Q: The target is a bacterial enzyme, 6-carboxy-5,6,7,8-tetrahydropterin synthase, with this sequence: MEIYKDFSFDSAHFLPHVPEGHKCKNMHGHTYRLRVFVKGERHPHLGWIMDFKELKDIINPLIDQLDHKLINDIKGLENPTAENITVWIWDNIKPLLSNLSKIELYETPTTGVIYNGE

The starting binder is an antibody Fv: VH: EVQLLESGGGLVQPGGSLRLSCAASGFTFDDYAMSWVRQAPGKGLEWVSSINGYGYNTYYADSVKGRFTISRDNSKNTLYLQMNSLRAEDTAVYYCARGLVKYRYMNVGFGVWGQGTTVTVSS VL: QAVLTQPASLSASPGASASLTCTLRSGFKVSEYLIYWYQQKPGSPPQYLLRYYSDSSKQQGSGVPSRFSGSKDASANAGILLISGLQSEDEADYYCMIEENGVHVFGGGTKLTVL

Modelled complex:
Amino acid sequence: MEIYKDFSFDSAHFLPHVPEGHKCKNMHGHTYRLRVFVKGERHPHLGWIMDFKELKDIINPLIDQLDHKLINDIKGLENPTAENITVWIWDNIKPLLSNLSKIELYETPTTGVIYNGE
Amino acid sequence: EVQLLESGGGLVQPGGSLRLSCAASGFTFDDYAMSWVRQAPGKGLEWVSSINGYGYNTYYADSVKGRFTISRDNSKNTLYLQMNSLRAEDTAVYYCARGLVKYRYMNVGFGVWGQGTTVTVSS
Amino acid sequence: QAVLTQPASLSASPGASASLTCTLRSGFKVSEYLIYWYQQKPGSPPQYLLRYYSDSSKQQGSGVPSRFSGSKDASANAGILLISGLQSEDEADYYCMIEENGVHVFGGGTKLTVL
Repeated sequence: MEIYKDFSFDSAHFLPHVPEGHKCKNMHGHTYRLRVFVKGERHPHLGWIMDFKELKDIINPLIDQLDHKLINDIKGLENPTAENITVWIWDNIKPLLSNLSKIELYETPTTGVIYNGE
Repeated sequence: EVQLLESGGGLVQPGGSLRLSCAASGFTFDDYAMSWVRQAPGKGLEWVSSINGYGYNTYYADSVKGRFTISRDNSKNTLYLQMNSLRAEDTAVYYCARGLVKYRYMNVGFGVWGQGTTVTVSS
Repeated sequence: QAVLTQPASLSASPGASASLTCTLRSGFKVSEYLIYWYQQKPGSPPQYLLRYYSDSSKQQGSGVPSRFSGSKDASANAGILLISGLQSEDEADYYCMIEENGVHVFGGGTKLTVL
């Protein structure tokens, strides 16, 4: 059984390695949506996999590092493609949340990255 | 100065019971998950049990499930391990361990270790 | 079948490098796990050395020399502890560990001898 919670952050970035004249080479912003999935079994007494408040409290510090920031200034995100941001988010959550099963990062309402650690 | 001090070890007959305690000092106790890790004489490390900083999520090795109960009293900065139906294979040094990071929701590694207390199960 | 397998012993000369392996059982992919490393000297409790998930998610223990480092070998399905510039004080038992859903599993340990 999986549970999930949605998060959002507003960030700027530029893609330094795209061809000259590509619009993403210039600084621009997105409202990102992040969905975080946790897999497990229901607690035999409490009845949940985990408290949604706990999931929120685990993830919010990472959201605060991204929100209203230039992502290129973050160590390891000097080339902040949606794919690289997704892997970075995963790598920072996984040590605190071993039952993290999947994340989804949407750069626009219609475009996103799905990642499960592979 | 962070310190963990185990007590309550001793000699007990098979089928007996023992309660271990771990007195914690030098940090905000309820901000950390706590664990018990044991080591049989001449053997490797074996994780026994963990409890989150809140005290409501508990985890056990299969070898001790149903026999051991981990608990904590955050008002006394003390971790406990109630050991029932003891067996010869439970003979070990029992270490109290604190999680690596200030994180109360689950255990992340073992950052600080006590000196250990010895449990001997023998007839 | 053990989840984590470590060689029982390893010997190396002072100043050389030692590569300690922690192999995951078939059905476990090393890329999915955070690998913890611990050192234990005779008569003492274990001490945390480092943990490794990826180059962007790794952490050295406080006071642990930079000559200790972690990595992974995906083709061997193994976590690696590298100790360079070996010193006599590095002679100890070394344990790897993984965690999944609150359950912790140690390897059997490797006794490192510095000759």

What is the site like?

A: It spans helices and neighbouring loops, mixing hydrophobic and polar side chains. All structures and binding effects here are computed, not measured. H: and L: mark the antibody's heavy and light chains, target residues have no prefix, and numbering runs sequentially along each chain. Each variant is made from, and compared with, the best design so far, called the template.

Q: Does the H:tyrosine 103 to phenylalanine variant bind less well than the template?

A: No, it is predicted to bind about as well. Both rings rest against Ile58 and Leu96. Removing the hydroxyl costs a hydrogen bond to the Leu96 backbone, which apparently adds little here. The template stays.

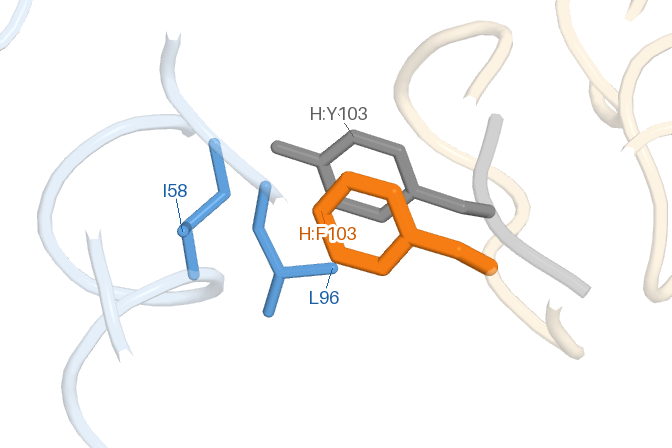
H:tyrosine 103 to phenylalanine, with the old side chain gray, the new one orange, and target residues Ile58 and Leu96 blue. In every panel, a dashed line is a polar contact in that particular model; the text counts only contacts that most of the models share.

Q: What's the verdict on H:tyrosine 56 to asparagine?

A: Unfavorable: much weaker predicted binding. The tyrosine hydrogen-bonds to Glu54. Asparagine may be too short to take its place, though the variant has no reliable pose to show this. H:Tyr56 stays.

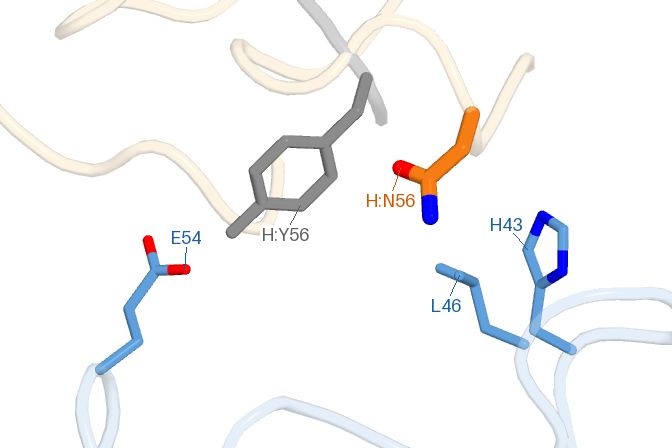
H:tyrosine 56 to asparagine, with target His43, Leu46 and Glu54.

Q: Does L:serine 56 to lysine retain less affinity than the template?

A: Yes, far less is predicted, so serine remains. Its small hydroxyl group hydrogen-bonds to Asp91. Lysine could in principle pair with that carboxylate, but its long chain may not fit. The variant's contacts are uncertain.

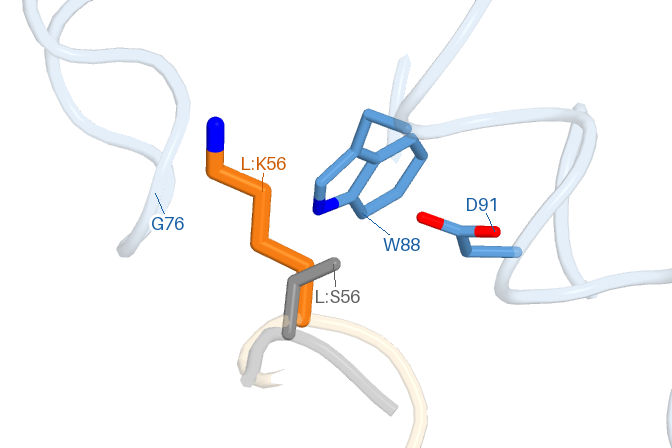
L:serine 56 to lysine, with target Gly76, Trp88 and Asp91.

Q: Does H:tyrosine 105 to lysine bind less well?

A: Yes, far less well in the prediction, and it is dropped. The tyrosine lies against Glu54, Asp57 and Ile58 and hydrogen-bonds to Asp57. The lysine variant cannot be placed with confidence, but the result suggests that a complementary charge is no substitute for the ring's broad surface.

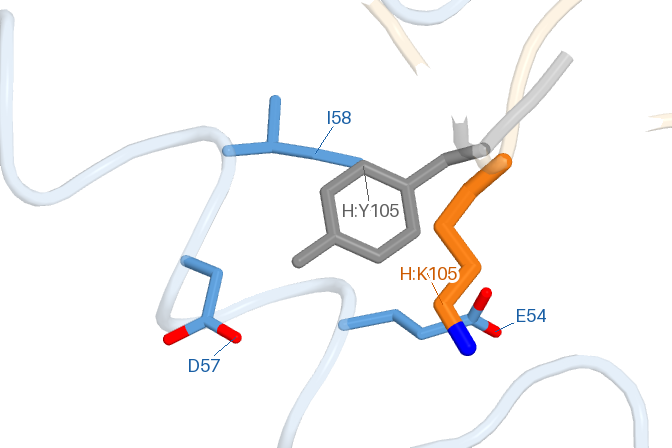
H:tyrosine 105 to lysine, laid onto the template's pose, with target Glu54, Asp57 and Ile58.

Q: What's the verdict on L:serine 56 to aspartate?

A: Unfavorable: computed binding is much weaker, with no dependable pose. Where serine hydrogen-bonds to Asp91, aspartate would bring two negative charges together. Since lysine also fares badly, the position probably suits something small and neutral. Serine stays.

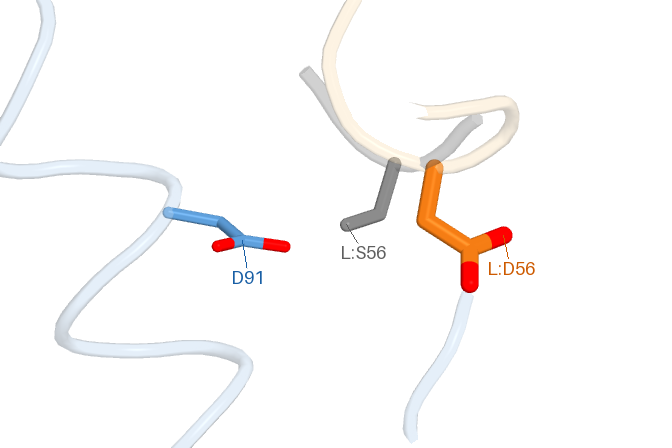
L:serine 56 to aspartate, laid onto the template's pose, with target Asp91.

Q: Does L:tyrosine 53 to phenylalanine retain less affinity?

A: Yes, predicted affinity falls sharply, so tyrosine is kept. It hydrogen-bonds to Trp90 and presses against Trp90, Asp91 and Lys94. The variant's placement is uncertain, but only the hydroxyl is removed, which points to that hydrogen bond as important.

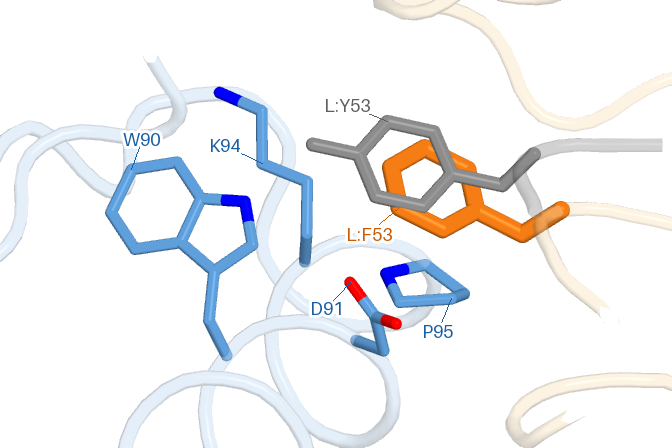
L:tyrosine 53 to phenylalanine, with target Trp90, Asp91, Lys94 and Pro95.

Q: Does L:leucine 34 to isoleucine bind less well?

A: Yes, it is expected to bind far less well, and the template stays. Leucine sits against Pro95, while isoleucine yields no trustworthy pose. The two are equal in size and similarly hydrophobic, so shape is the likely cause.

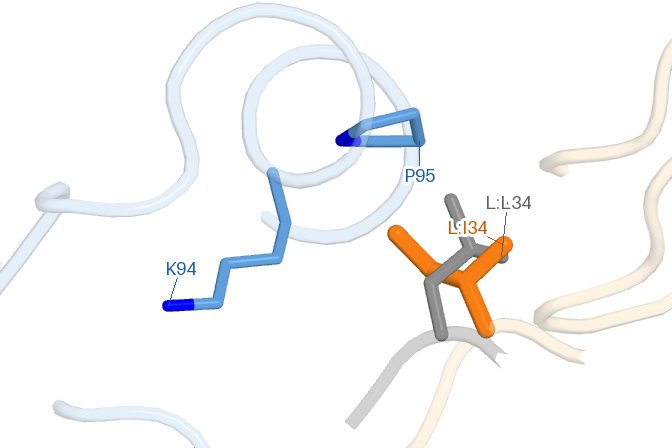
L:leucine 34 to isoleucine, with target Lys94 and Pro95.

Q: What's the verdict on L:leucine 34 to valine?

A: Favorable: stronger predicted binding, and this becomes the template. Valine still meets Pro95. It branches near the backbone as isoleucine does but is one carbon smaller, which may let the antibody settle differently. H:Tyr54 gains a hydrogen bond to Glu54, and the H:Tyr56 backbone gains one to His43. H:Tyr105 gives up Asp57 and Ile58 and now contacts Met50.

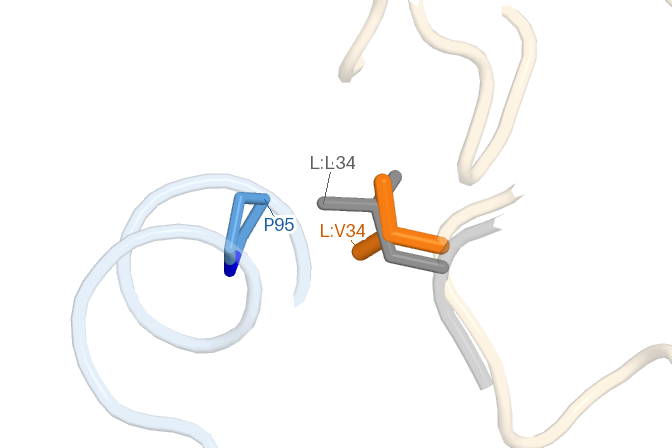
L:leucine 34 to valine, with target Pro95.

Q: On this template, does H:tyrosine 103 to phenylalanine retain less affinity?

A: No, it is predicted to hold more, and it is carried forward. The ring trades its packing and hydrogen bond at Leu96 for contacts with Met50, Glu54 and Leu97, while keeping Ile58. H:Met106 now reaches Leu97, H:Val108 reaches Leu96, and L:Tyr53 reaches Pro95. Without a hydroxyl to satisfy, the ring probably suits these largely hydrophobic surroundings. The same replacement makes no real difference alongside L:Leu34, so its benefit depends on L:Val34.

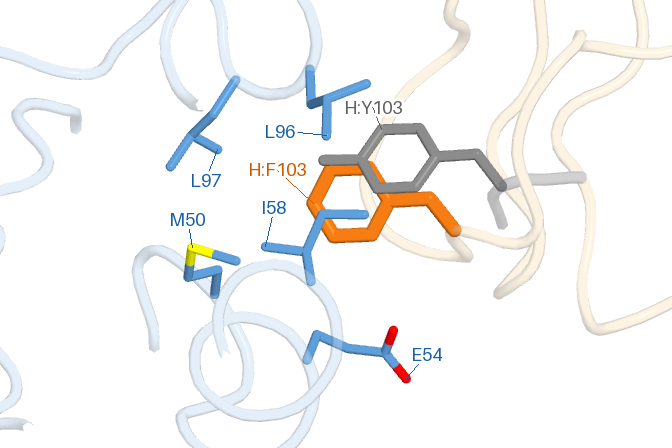
H:tyrosine 103 to phenylalanine, with target Met50, Glu54, Ile58, Leu96 and Leu97.

Q: Does L:glutamate 99 to glutamine bind less well?

A: Yes, modelled binding is weaker, so glutamate stays. It hydrogen-bonds to Ser98, whereas glutamine makes no lasting contact, perhaps because an amide is a weaker acceptor than a carboxylate. The L:Asn101 backbone picks up a bond to Ser98, but H:Met106 parts from Leu97 and L:Ser57 from Asn92.

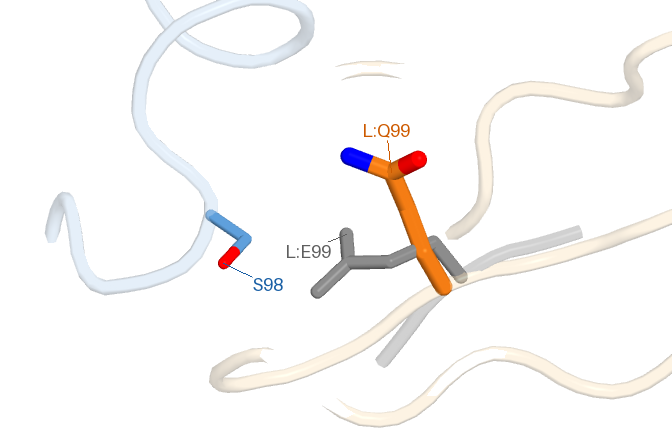
L:glutamate 99 to glutamine, with target Ser98.

Q: What's the verdict on H:methionine 106 to valine?

A: Unfavorable: weaker predicted binding. Methionine lies against Leu97, while valine only grazes Leu96, suggesting that reach matters. H:Phe103 gains contact with Leu96 and H:Tyr105 with Asp57, but H:Tyr54 loses its bond to Glu54 and H:Tyr56 lets go of His43. Methionine stays.

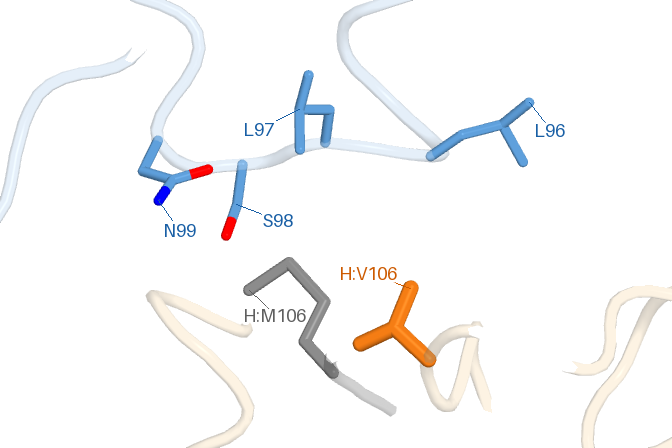
H:methionine 106 to valine, with target Leu96, Leu97, Ser98 and Asn99.

Q: Does L:tyrosine 36 to aspartate retain less affinity?

A: Yes, it is computed to retain less, and it is set aside. Tyrosine only brushes Pro95 and aspartate has no stable contact, so direct contacts explain little. The ring may instead support the antibody's own structure, since heavy-chain contacts shift. H:Tyr56 leaves His43 and takes over the Glu54 hydrogen bond from H:Tyr54, while H:Tyr105 meets Glu54 and Ile58.

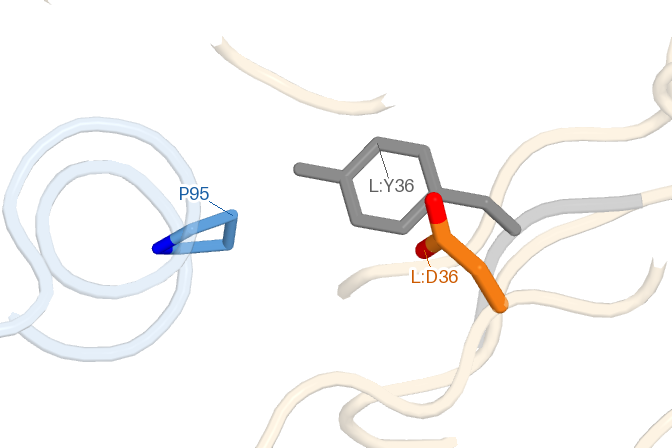
L:tyrosine 36 to aspartate, with target Pro95.

Q: Does L:arginine 51 to tryptophan bind less well?

A: No, it is predicted to bind better, and it becomes the template. At this framework position, arginine merely skims Pro95 and Leu96, whereas tryptophan packs against Pro95. An aromatic face is a good partner for a proline ring, which plausibly outweighs a lost hydrogen bond from the L:Ser56 backbone to Asn92.

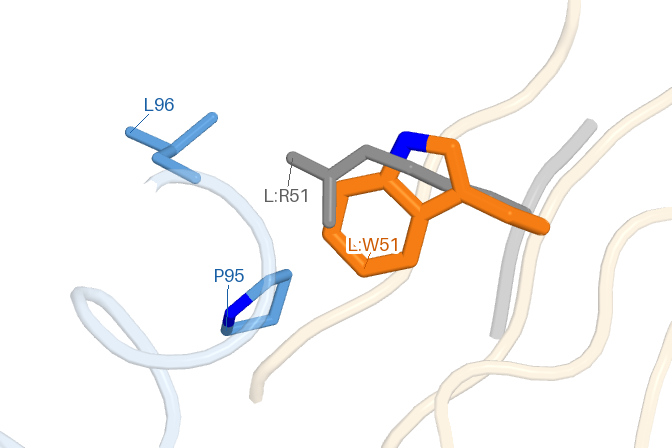
L:arginine 51 to tryptophan, with target Pro95 and Leu96.

Q: What's the verdict on H:phenylalanine 103 to proline?

A: Unfavorable: much weaker predicted binding, so phenylalanine stays. Its ring touches Glu54, Ile58 and Leu97, and proline keeps none of these contacts. The H:Tyr54 bond to Glu54 and the H:Tyr56 packing against His43 also go. Besides removing the aromatic surface, proline may distort the third heavy-chain binding loop.

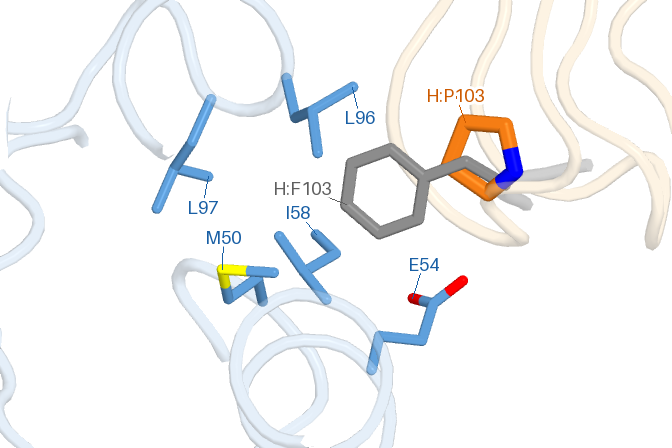
H:phenylalanine 103 to proline, with target Met50, Glu54, Ile58, Leu96 and Leu97.

Q: Which design is best overall?

A: The one combining L:leucine 34 to valine, H:tyrosine 103 to phenylalanine and L:arginine 51 to tryptophan. It is predicted to bind far better than the start, with a confidently modelled interface.

Its sequence is: VH: EVQLLESGGGLVQPGGSLRLSCAASGFTFDDYAMSWVRQAPGKGLEWVSSINGYGYNTYYADSVKGRFTISRDNSKNTLYLQMNSLRAEDTAVYYCARGLVKFRYMNVGFGVWGQGTTVTVSS VL: QAVLTQPASLSASPGASASLTCTLRSGFKVSEYVIYWYQQKPGSPPQYLLWYYSDSSKQQGSGVPSRFSGSKDASANAGILLISGLQSEDEADYYCMIEENGVHVFGGGTKLTVL

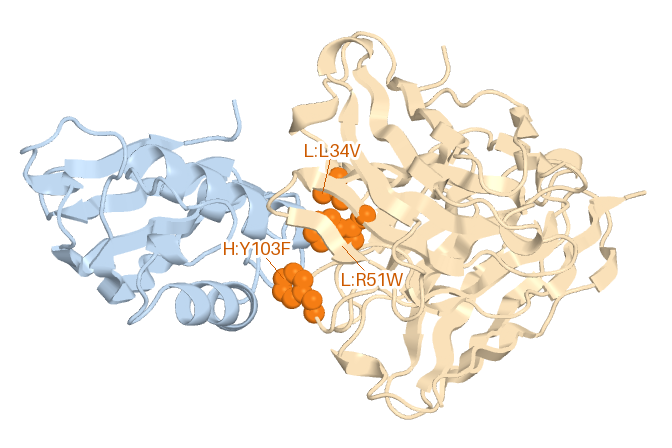
The final complex, with the target pale blue, the binder pale orange, and side chains that differ from the start as orange spheres.

Q: What does this target want from a binder?

A: The predictions favor hydrophobic cover from Pro95 to Leu97. Pro95 takes compact L:Val34 and aromatic L:Trp51 and L:Tyr53, while Leu96 takes H:Val108. Leu97 takes the long H:Met106 and the rings of H:Phe103 and H:Tyr105, which also reach Ile58 and Met50, respectively.

Around that patch, they favor hydrogen-bonding groups: the L:Tyr53 hydroxyl for Trp90, small L:Ser54 and L:Ser57 for Asp91, acidic L:Glu99 for Ser98, H:Tyr54 for Glu54 and H:Tyr105 for Asn99, with H:Tyr56 resting against His43.

They disfavor either charge at L:56, isoleucine at L:34, glutamine at L:99, valine at H:106, removing the L:Tyr53 hydroxyl, and giving up the aromatic rings at H:56, H:103, H:105 or L:36. These preferences can depend on one another, as phenylalanine at H:103 is favored over tyrosine only once L:34 is valine.